Changing a nanobody against a staphylococcal pathogenicity island protein

The target is a pathogenicity island family protein from Staphylococcus.

Target sequence: MADDNIDDHIVKNHLEMIVDQVANDKEFYIFDSLIQGRSFKDISNVLECSEQSVRLWYETLLDKIVEVIE

Starting nanobody, numbered sequentially along the chain: QVQLQESGGGLVQPGGSLRLSCAASGGTGDIEFMSWVRQAPGEGREWVSSILVGGGREFYADSVKGRFTIARDNVKNTLYLLMDSLKSDDTAVYYCAKIEFFKHSGISLHWGQGTQVTVSS

The predicted pose of the binder on its target:
Amino acid sequence: MADDNIDDHIVKNHLEMIVDQVANDKEFYIFDSLIQGRSFKDISNVLECSEQSVRLWYETLLDKIVEVIE
Amino acid sequence: QVQLQESGGGLVQPGGSLRLSCAASGGTGDIEFMSWVRQAPGEGREWVSSILVGGGREFYADSVKGRFTIARDNVKNTLYLLMDSLKSDDTAVYYCAKIEFFKHSGISLHWGQGTQVTVSS
Repeated sequence: MADDNIDDHIVKNHLEMIVDQVANDKEFYIFDSLIQGRSFKDISNVLECSEQSVRLWYETLLDKIVEVIE
Repeated sequence: QVQLQESGGGLVQPGGSLRLSCAASGGTGDIEFMSWVRQAPGEGREWVSSILVGGGREFYADSVKGRFTIARDNVKNTLYLLMDSLKSDDTAVYYCAKIEFFKHSGISLHWGQGTQVTVSS
């Protein structure tokens, strides 16, 4: 299977620009961390909150992204 | 596991047209962000176009706006790039990329292998 690591940031950065338009600071940090391959566990440790809270904010962000698309 | 396979590249004359395809297998994220990225000989990568699947929102680099159209066939799980008014500057390997958002498992990124587009007289 091809795992292409070449310049992943080009796609990730553009998506980050779109997400930044709708995300609050916490949601954006969660998004940016996930897209770089960090786990929900690692994020929860940095934010000093439960993993469940991180997942809830991520799910909220997904809903915001869907609303902007429509 | 998600696999992406590009096709449709080739040699065309300036002013010509091509349709690139990216057939996807596997993966059914809740939201999908699909992109075309190109790399010309001796240059870095350049983002070309993206679509956020589900809402149909399309995004284009200024260099291709008005000439290229991104589209998705949800039934065939295939992404297209319709390229019109091609110029020599469009010569590049075109890659398909997919970012999937999974509600419970996070975000993943996958790349295809690329298809060569050559625009020359």

All structures and outcomes here are computed predictions, unconfirmed by experiment.

What does Phe102Ile do in the binder's CDR3 loop, where Phe102 makes a backbone hydrogen bond to target Tyr58? The mutant ranks about level with the starting design, which remains the parent sequence. Ile102 keeps the bond, probably because a backbone contact has no need of an aromatic ring.

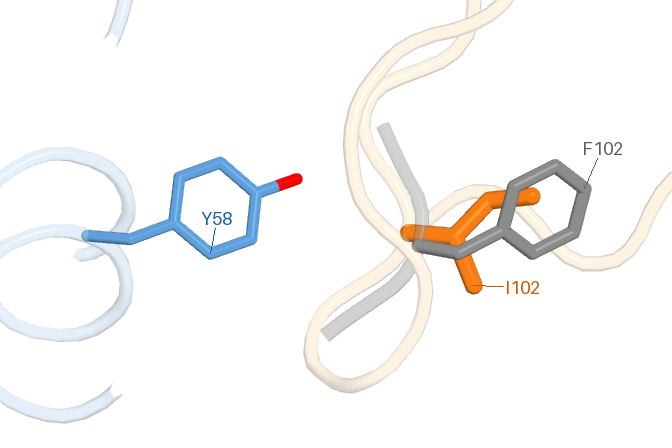
Phe102Ile beside target Tyr58, with the old side chain in gray, the new one in orange and the target's residues in blue. Dashes in these pictures mark polar contacts in a single prediction; the text counts only contacts that most of the models share.

What happens when Ser35Met in CDR1 is paired with Leu52Val in CDR2? Ser35 lies against target Val11, and Leu52 against target Ile69. The prediction is essentially unchanged, and the parent sequence stays. Met35 touches target His14 instead, while Val52 still meets Ile69. Binder Ser50 and Arg57 gain hydrogen bonds, but Trp111 loses its bond to target Asp8, so gains and losses may cancel.

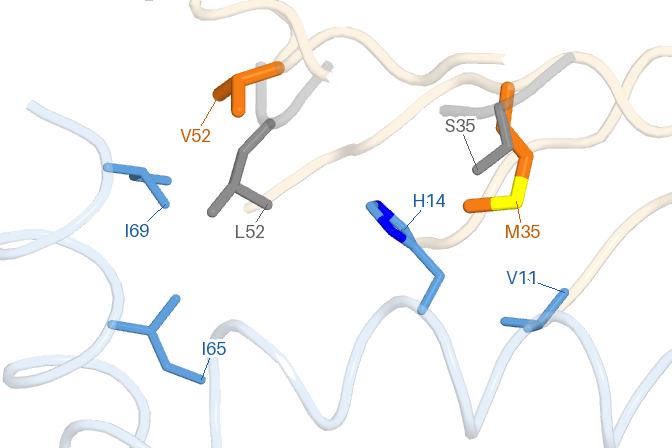
Leu52Val and Ser35Met with target Val11, His14, Ile65 and Ile69.

How do Leu52Ala, Lys103Asn and Ser105Thr fare together? Leu52 touches target Ile69, while in CDR3 Lys103 rests on target Glu59 and Ser105 grazes target Phe40. This mutant comes out behind in the prediction and is dropped. It cannot be placed reliably on the target, so its contacts are unknown. Shortening side chains at 52 and 103 may cost packing, but no single change can be blamed.

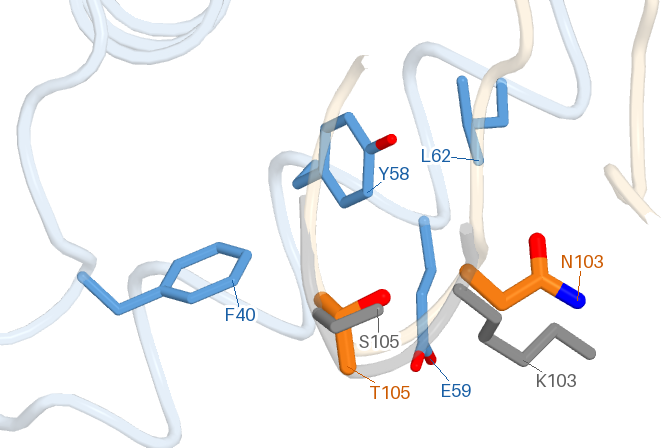
Lys103Asn and Ser105Thr near target Phe40, Tyr58, Glu59 and Leu62.

What follows from Phe33Tyr in CDR1 together with Leu52Phe? Phe33 contacts target Val11, Leu15 and Ile18, and Leu52 contacts target Ile69. The mutant is expected to be a stronger binder and becomes the parent sequence. Tyr33 keeps Leu15 and Ile18, Phe52 spans target Leu15, Ile18 and Ile69, and binder Arg57 gains a hydrogen bond to the backbone of target Val68. The ring at 52 plausibly covers this hydrophobic patch more fully, though this pair alone cannot apportion the credit.

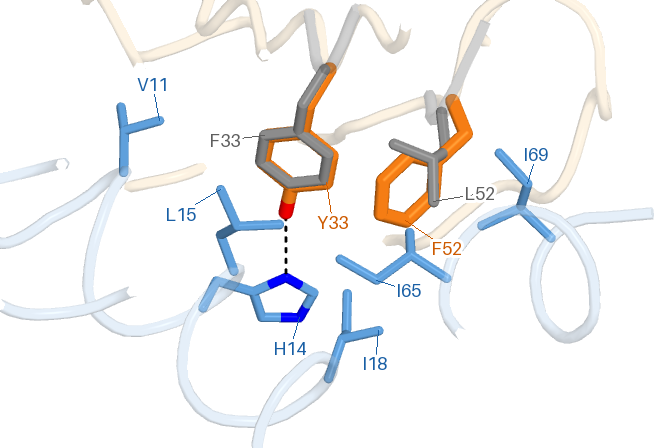
Phe33Tyr and Leu52Phe among target Val11, Leu15, Ile18 and Ile69.

What does the added hydroxyl of Phe101Tyr do? In CDR3, Phe101 sits among target Leu15, Phe31, Leu62 and Ile65. The mutant ranks far lower and is set aside. No dependable arrangement of the complex emerges. A likely reason is that this nonpolar pocket offers a hydroxyl neither room nor a hydrogen-bond partner.

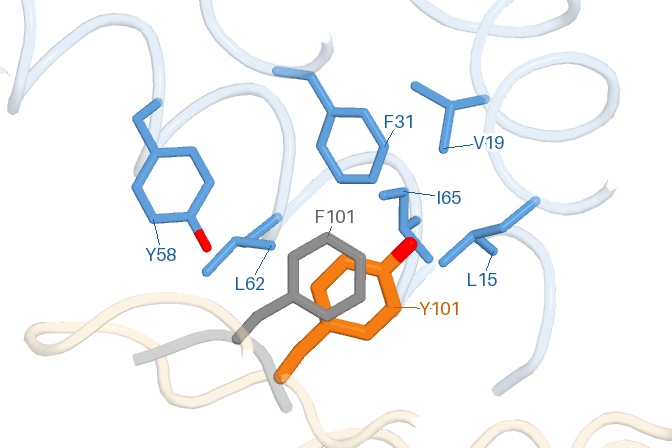
Phe101Tyr with target Leu15, Phe31, Leu62 and Ile65.

How does CDR2 respond to Phe59Val, given that Phe59 lies on target His14 and Ile18? The change is expected to reduce affinity, so Phe59 stays. Val59 still touches His14 but no longer Ile18, and binder Lys103 loses contact with target Leu62. Valine seems too short to cover the same stretch of helix.

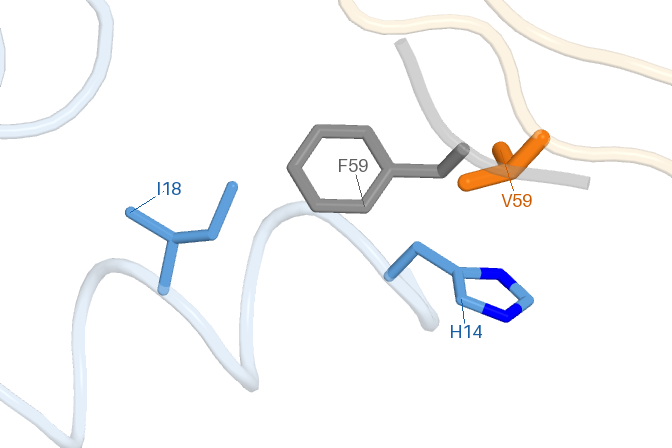
Phe59Val opposite target His14 and Ile18.

What about introducing aromatic side chains through Ser35Trp and Lys103Tyr? In the parent sequence, Ser35 touches target Val11 and Lys103 touches target Leu62. The pair ranks lower and is not kept. Trp35 stays on Val11, and Tyr103 meets target Glu59 and Leu62 while hydrogen bonding to Asp63. However, binder Ile99 loses target Val11, and binder Phe101 loses target Leu15 and Ile65. The added bulk, from either change or both, may disturb this hydrophobic packing.

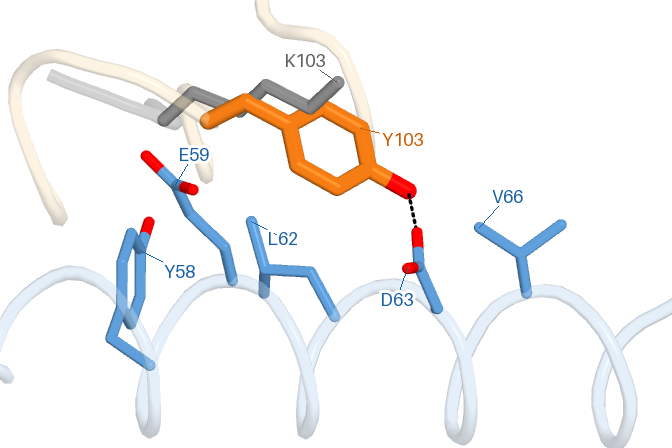
Lys103Tyr alongside target Glu59, Leu62 and Asp63.

What is the effect of Phe102Thr, where the old residue holds target Tyr58 through its backbone? This mutant comes out ahead in the prediction, and Thr102 joins the parent sequence. The same hydrogen bond persists, so the contacts do not explain the gain. Since isoleucine made no real difference, a small polar side chain may suit a position with little to pack against.

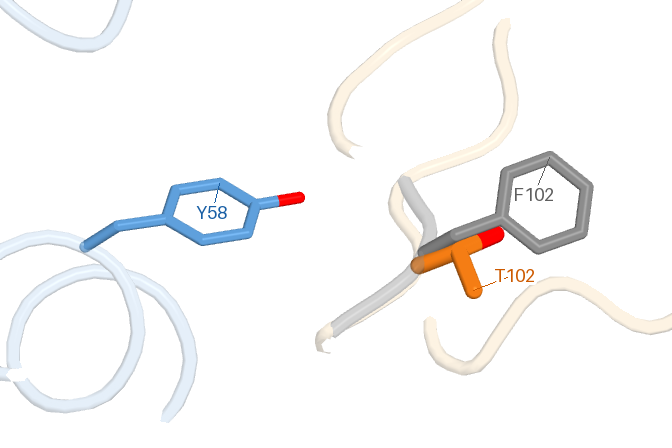
Phe102Thr next to target Tyr58.

How does Ile107Tyr play out in CDR3, where Ile107 nestles among target Phe31, Leu34, Ile35 and Tyr58? The mutant is expected to be a weaker binder and is discarded. Tyr107 keeps Leu34 and Ile35 and reaches target Lys12, but leaves Phe31 and Tyr58. Contacts of binder Ile99 and Phe101 also shift, suggesting that the ring does not fit the space isoleucine fills.

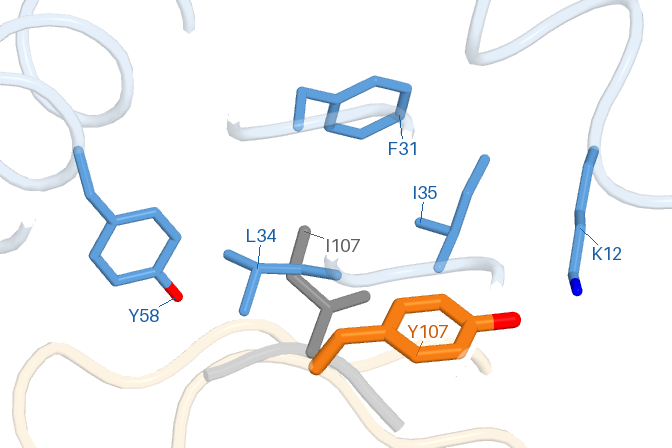
Ile107Tyr with target Lys12, Phe31, Leu34, Ile35 and Tyr58.

Does the kind of positive side chain matter in Lys103Arg? Lys103 currently leans on target Glu59. The ranking hardly moves, and the parent sequence keeps lysine. Arg103 retains Glu59, adds target Leu62 and forms a salt bridge with target Asp63. The cost of taking charged groups out of water may offset these new contacts.

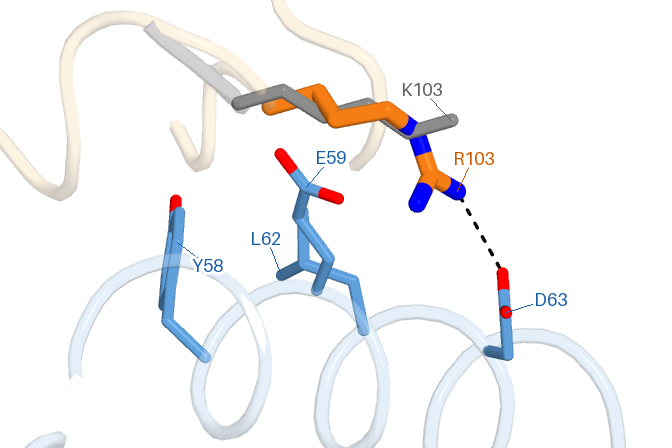
Lys103Arg near target Glu59, Leu62 and Asp63.

What happens when Gly106Leu adds a side chain in CDR3? The backbone of Gly106 hydrogen bonds to target Tyr58. The mutant falls behind in the prediction, so glycine is retained. Leu106 makes no lasting contact with the target, and packing shifts elsewhere, with binder Ile31 losing target Ile65 and binder Phe101 losing target Leu15. Glycine probably permits a loop shape or close approach that the bond requires.

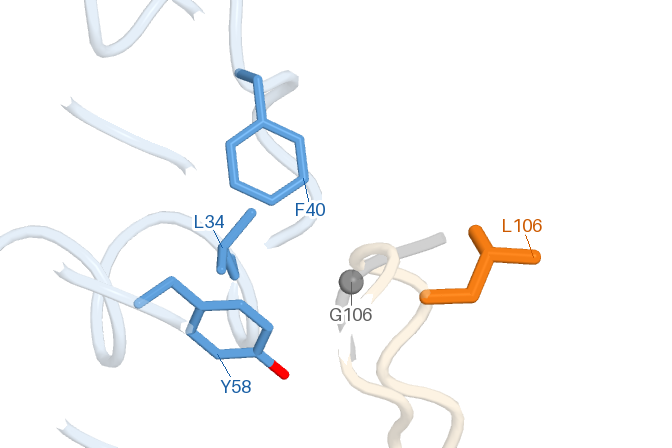
Gly106Leu beside target Leu34, Phe40 and Tyr58.

What comes of combining Phe101Tyr, His104Tyr and Gly106Trp? Phe101 contacts target Leu15, Phe31, Leu62 and Ile65, while the backbones of His104 and Gly106 bond to target Arg55 and Tyr58, respectively. The combination is expected to reduce affinity greatly and is dropped. Its position on the target is too uncertain to read contacts from. The result agrees with the earlier losses from tyrosine at 101 and bulk at 106, but says nothing separate about His104Tyr.

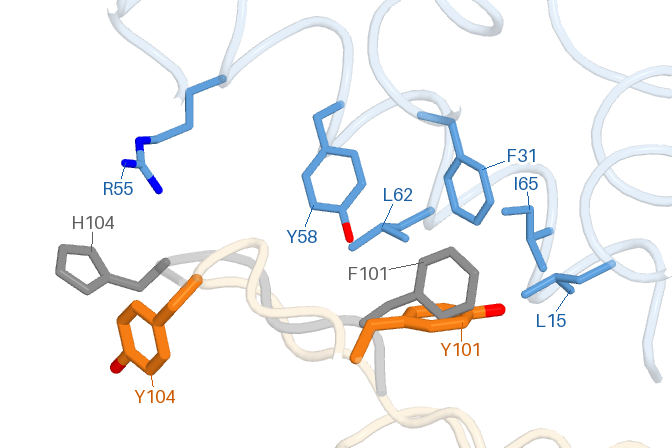
Phe101Tyr and His104Tyr with target Leu15, Phe31, Arg55, Tyr58 and Leu62.

How does a polar residue of similar size behave in Ile107Asn? Ile107 is surrounded by target Phe31, Leu34, Ile35 and Tyr58. This mutant is expected to be a much weaker binder, and the parent sequence stands. The prediction settles on no trustworthy binding arrangement. An amide would presumably give up its bonds to water with little return in this oily patch.

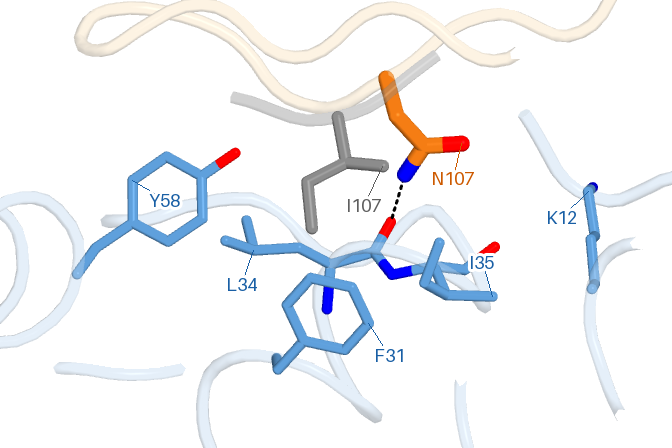
Ile107Asn among target Phe31, Leu34, Ile35 and Tyr58.

And what of Ile107Val, which trims a carbon from the side chain touching those same target residues? It ranks lower, so Ile107 stays. Val107 holds target Leu34, Ile35 and Tyr58 but misses Phe31, and binder Val37 loses target Ile10. Taken with tyrosine and asparagine, this suggests that the site selects for both hydrophobicity and a particular size.

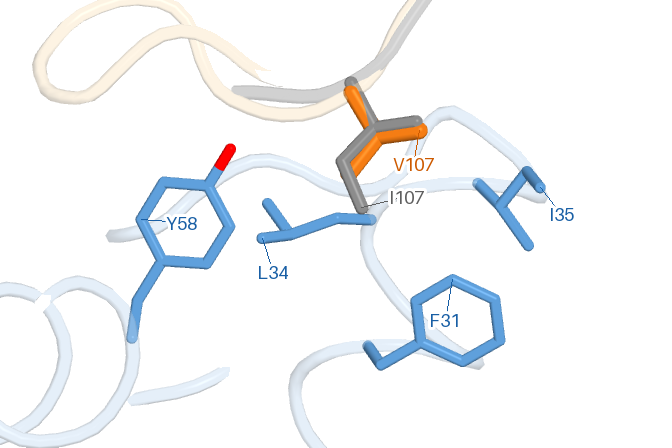
Ile107Val facing target Phe31, Leu34, Ile35 and Tyr58.

What does Phe101Leu do to the ring's niche between target Leu15, Phe31, Leu62 and Ile65? The change is expected to enhance affinity and enters the parent sequence. Leu101 touches only Phe31 and Leu62. Meanwhile, binder Lys103 gains a salt bridge with target Asp63, and binder Ile99 trades target Ile35 for Lys12. A smaller side chain that is still nonpolar may let the loop settle better, which would also fit the poor showing of tyrosine.

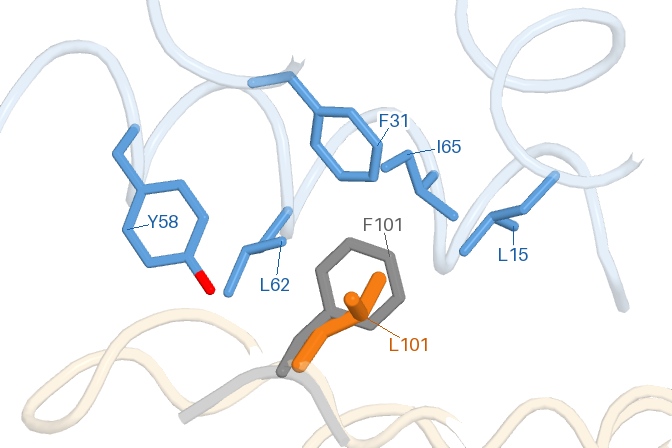
Phe101Leu with target Leu15, Phe31, Leu62 and Ile65.

Where do Gly54Ser, Lys103Arg and His104Glu lead together? Gly54 in CDR2 has no consistent partner, Lys103 touches target Glu59 and Leu62 and pairs with Asp63, and the His104 backbone bonds to target Arg55. The mutant ranks higher, and all three changes are carried forward. Ser54 brushes target Ile69, Arg103 forms salt bridges with both Glu59 and Asp63, and Glu104 keeps the backbone bond. Binder Tyr33 also gains a hydrogen bond to target Asn13, while binder Leu101 loses target Phe31. Better charge matching may contribute, but Lys103Arg alone was neutral in an earlier parent sequence, so the gain belongs to the group.

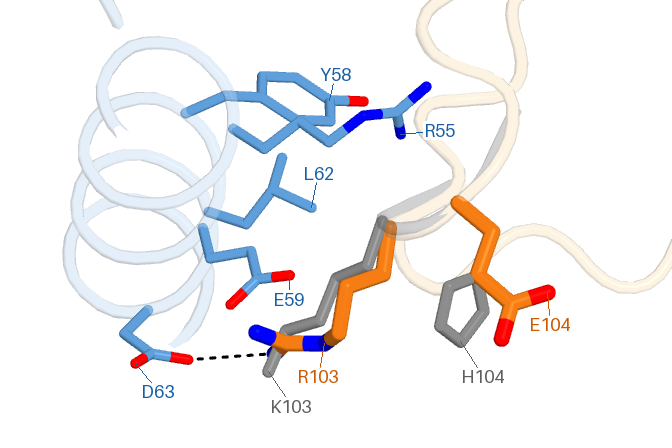
Lys103Arg and His104Glu near target Arg55, Glu59 and Asp63.

What happens if Phe52Leu restores the starting residue, now that Phe52 covers target Leu15, Ile18 and Ile69? The mutant comes out far behind in the prediction, and Phe52 is kept. Leu52 reaches only Ile69, and binder Arg57 loses its own contact with that residue. This single change isolates the value of the ring in the current parent sequence, probably as a bridge between target helices.

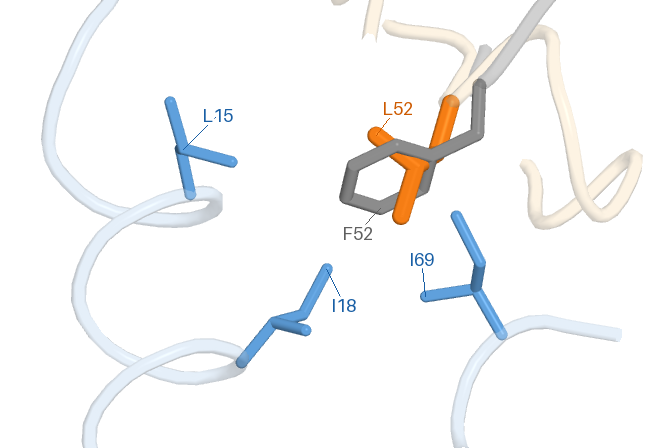
Phe52Leu against target Leu15, Ile18 and Ile69.

The best design overall carries Phe33Tyr, Leu52Phe, Gly54Ser, Phe101Leu, Phe102Thr, Lys103Arg and His104Glu. It ranks far higher than the starting nanobody, and its interface is predicted with confidence.

Final sequence: QVQLQESGGGLVQPGGSLRLSCAASGGTGDIEYMSWVRQAPGEGREWVSSIFVSGGREFYADSVKGRFTIARDNVKNTLYLLMDSLKSDDTAVYYCAKIELTRESGISLHWGQGTQVTVSS

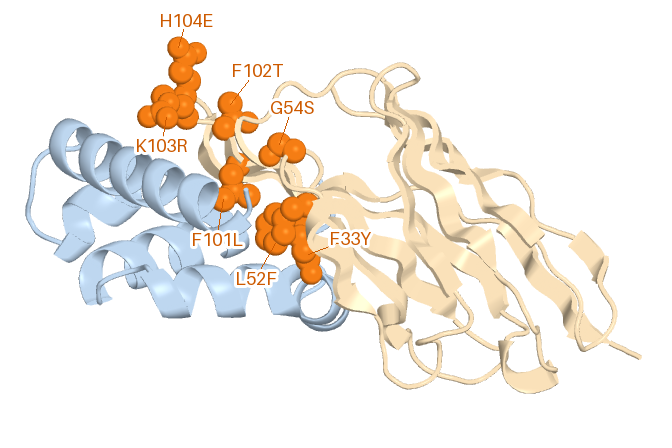
The whole final complex, with the target in pale blue, the binder in pale orange and the side chains that differ from the start as orange spheres.

Against this target, the predictions favor closely fitted nonpolar side chains on the hydrophobic faces of its helices. They prefer phenylalanine at binder position 52 to span target Leu15, Ile18 and Ile69, leucine at 101 against target Leu62, and isoleucine at 107 among target Phe31, Leu34, Ile35 and Tyr58. Phenylalanine also does better than valine at 59, beside target His14. Binder Ile31, Ile99 and Leu109 and the framework residues Val37, Arg45, Trp47 and Trp111 add modelled packing, though no alternatives were tried there.

In the binder's CDR3, the predictions favor keeping the backbone hydrogen bonds to target Arg55 and Tyr58, with threonine at 102 and glycine at 106. Binder Arg103 suits the acidic target residues Glu59 and Asp63, although its advantage appears only alongside Ser54 and Glu104, just as Tyr33 is supported only alongside Phe52. The changes to avoid are tyrosine at 101, bulk at 106, a polar, shorter or much larger residue at 107, and trading the rings at 52 or 59 for smaller aliphatic side chains.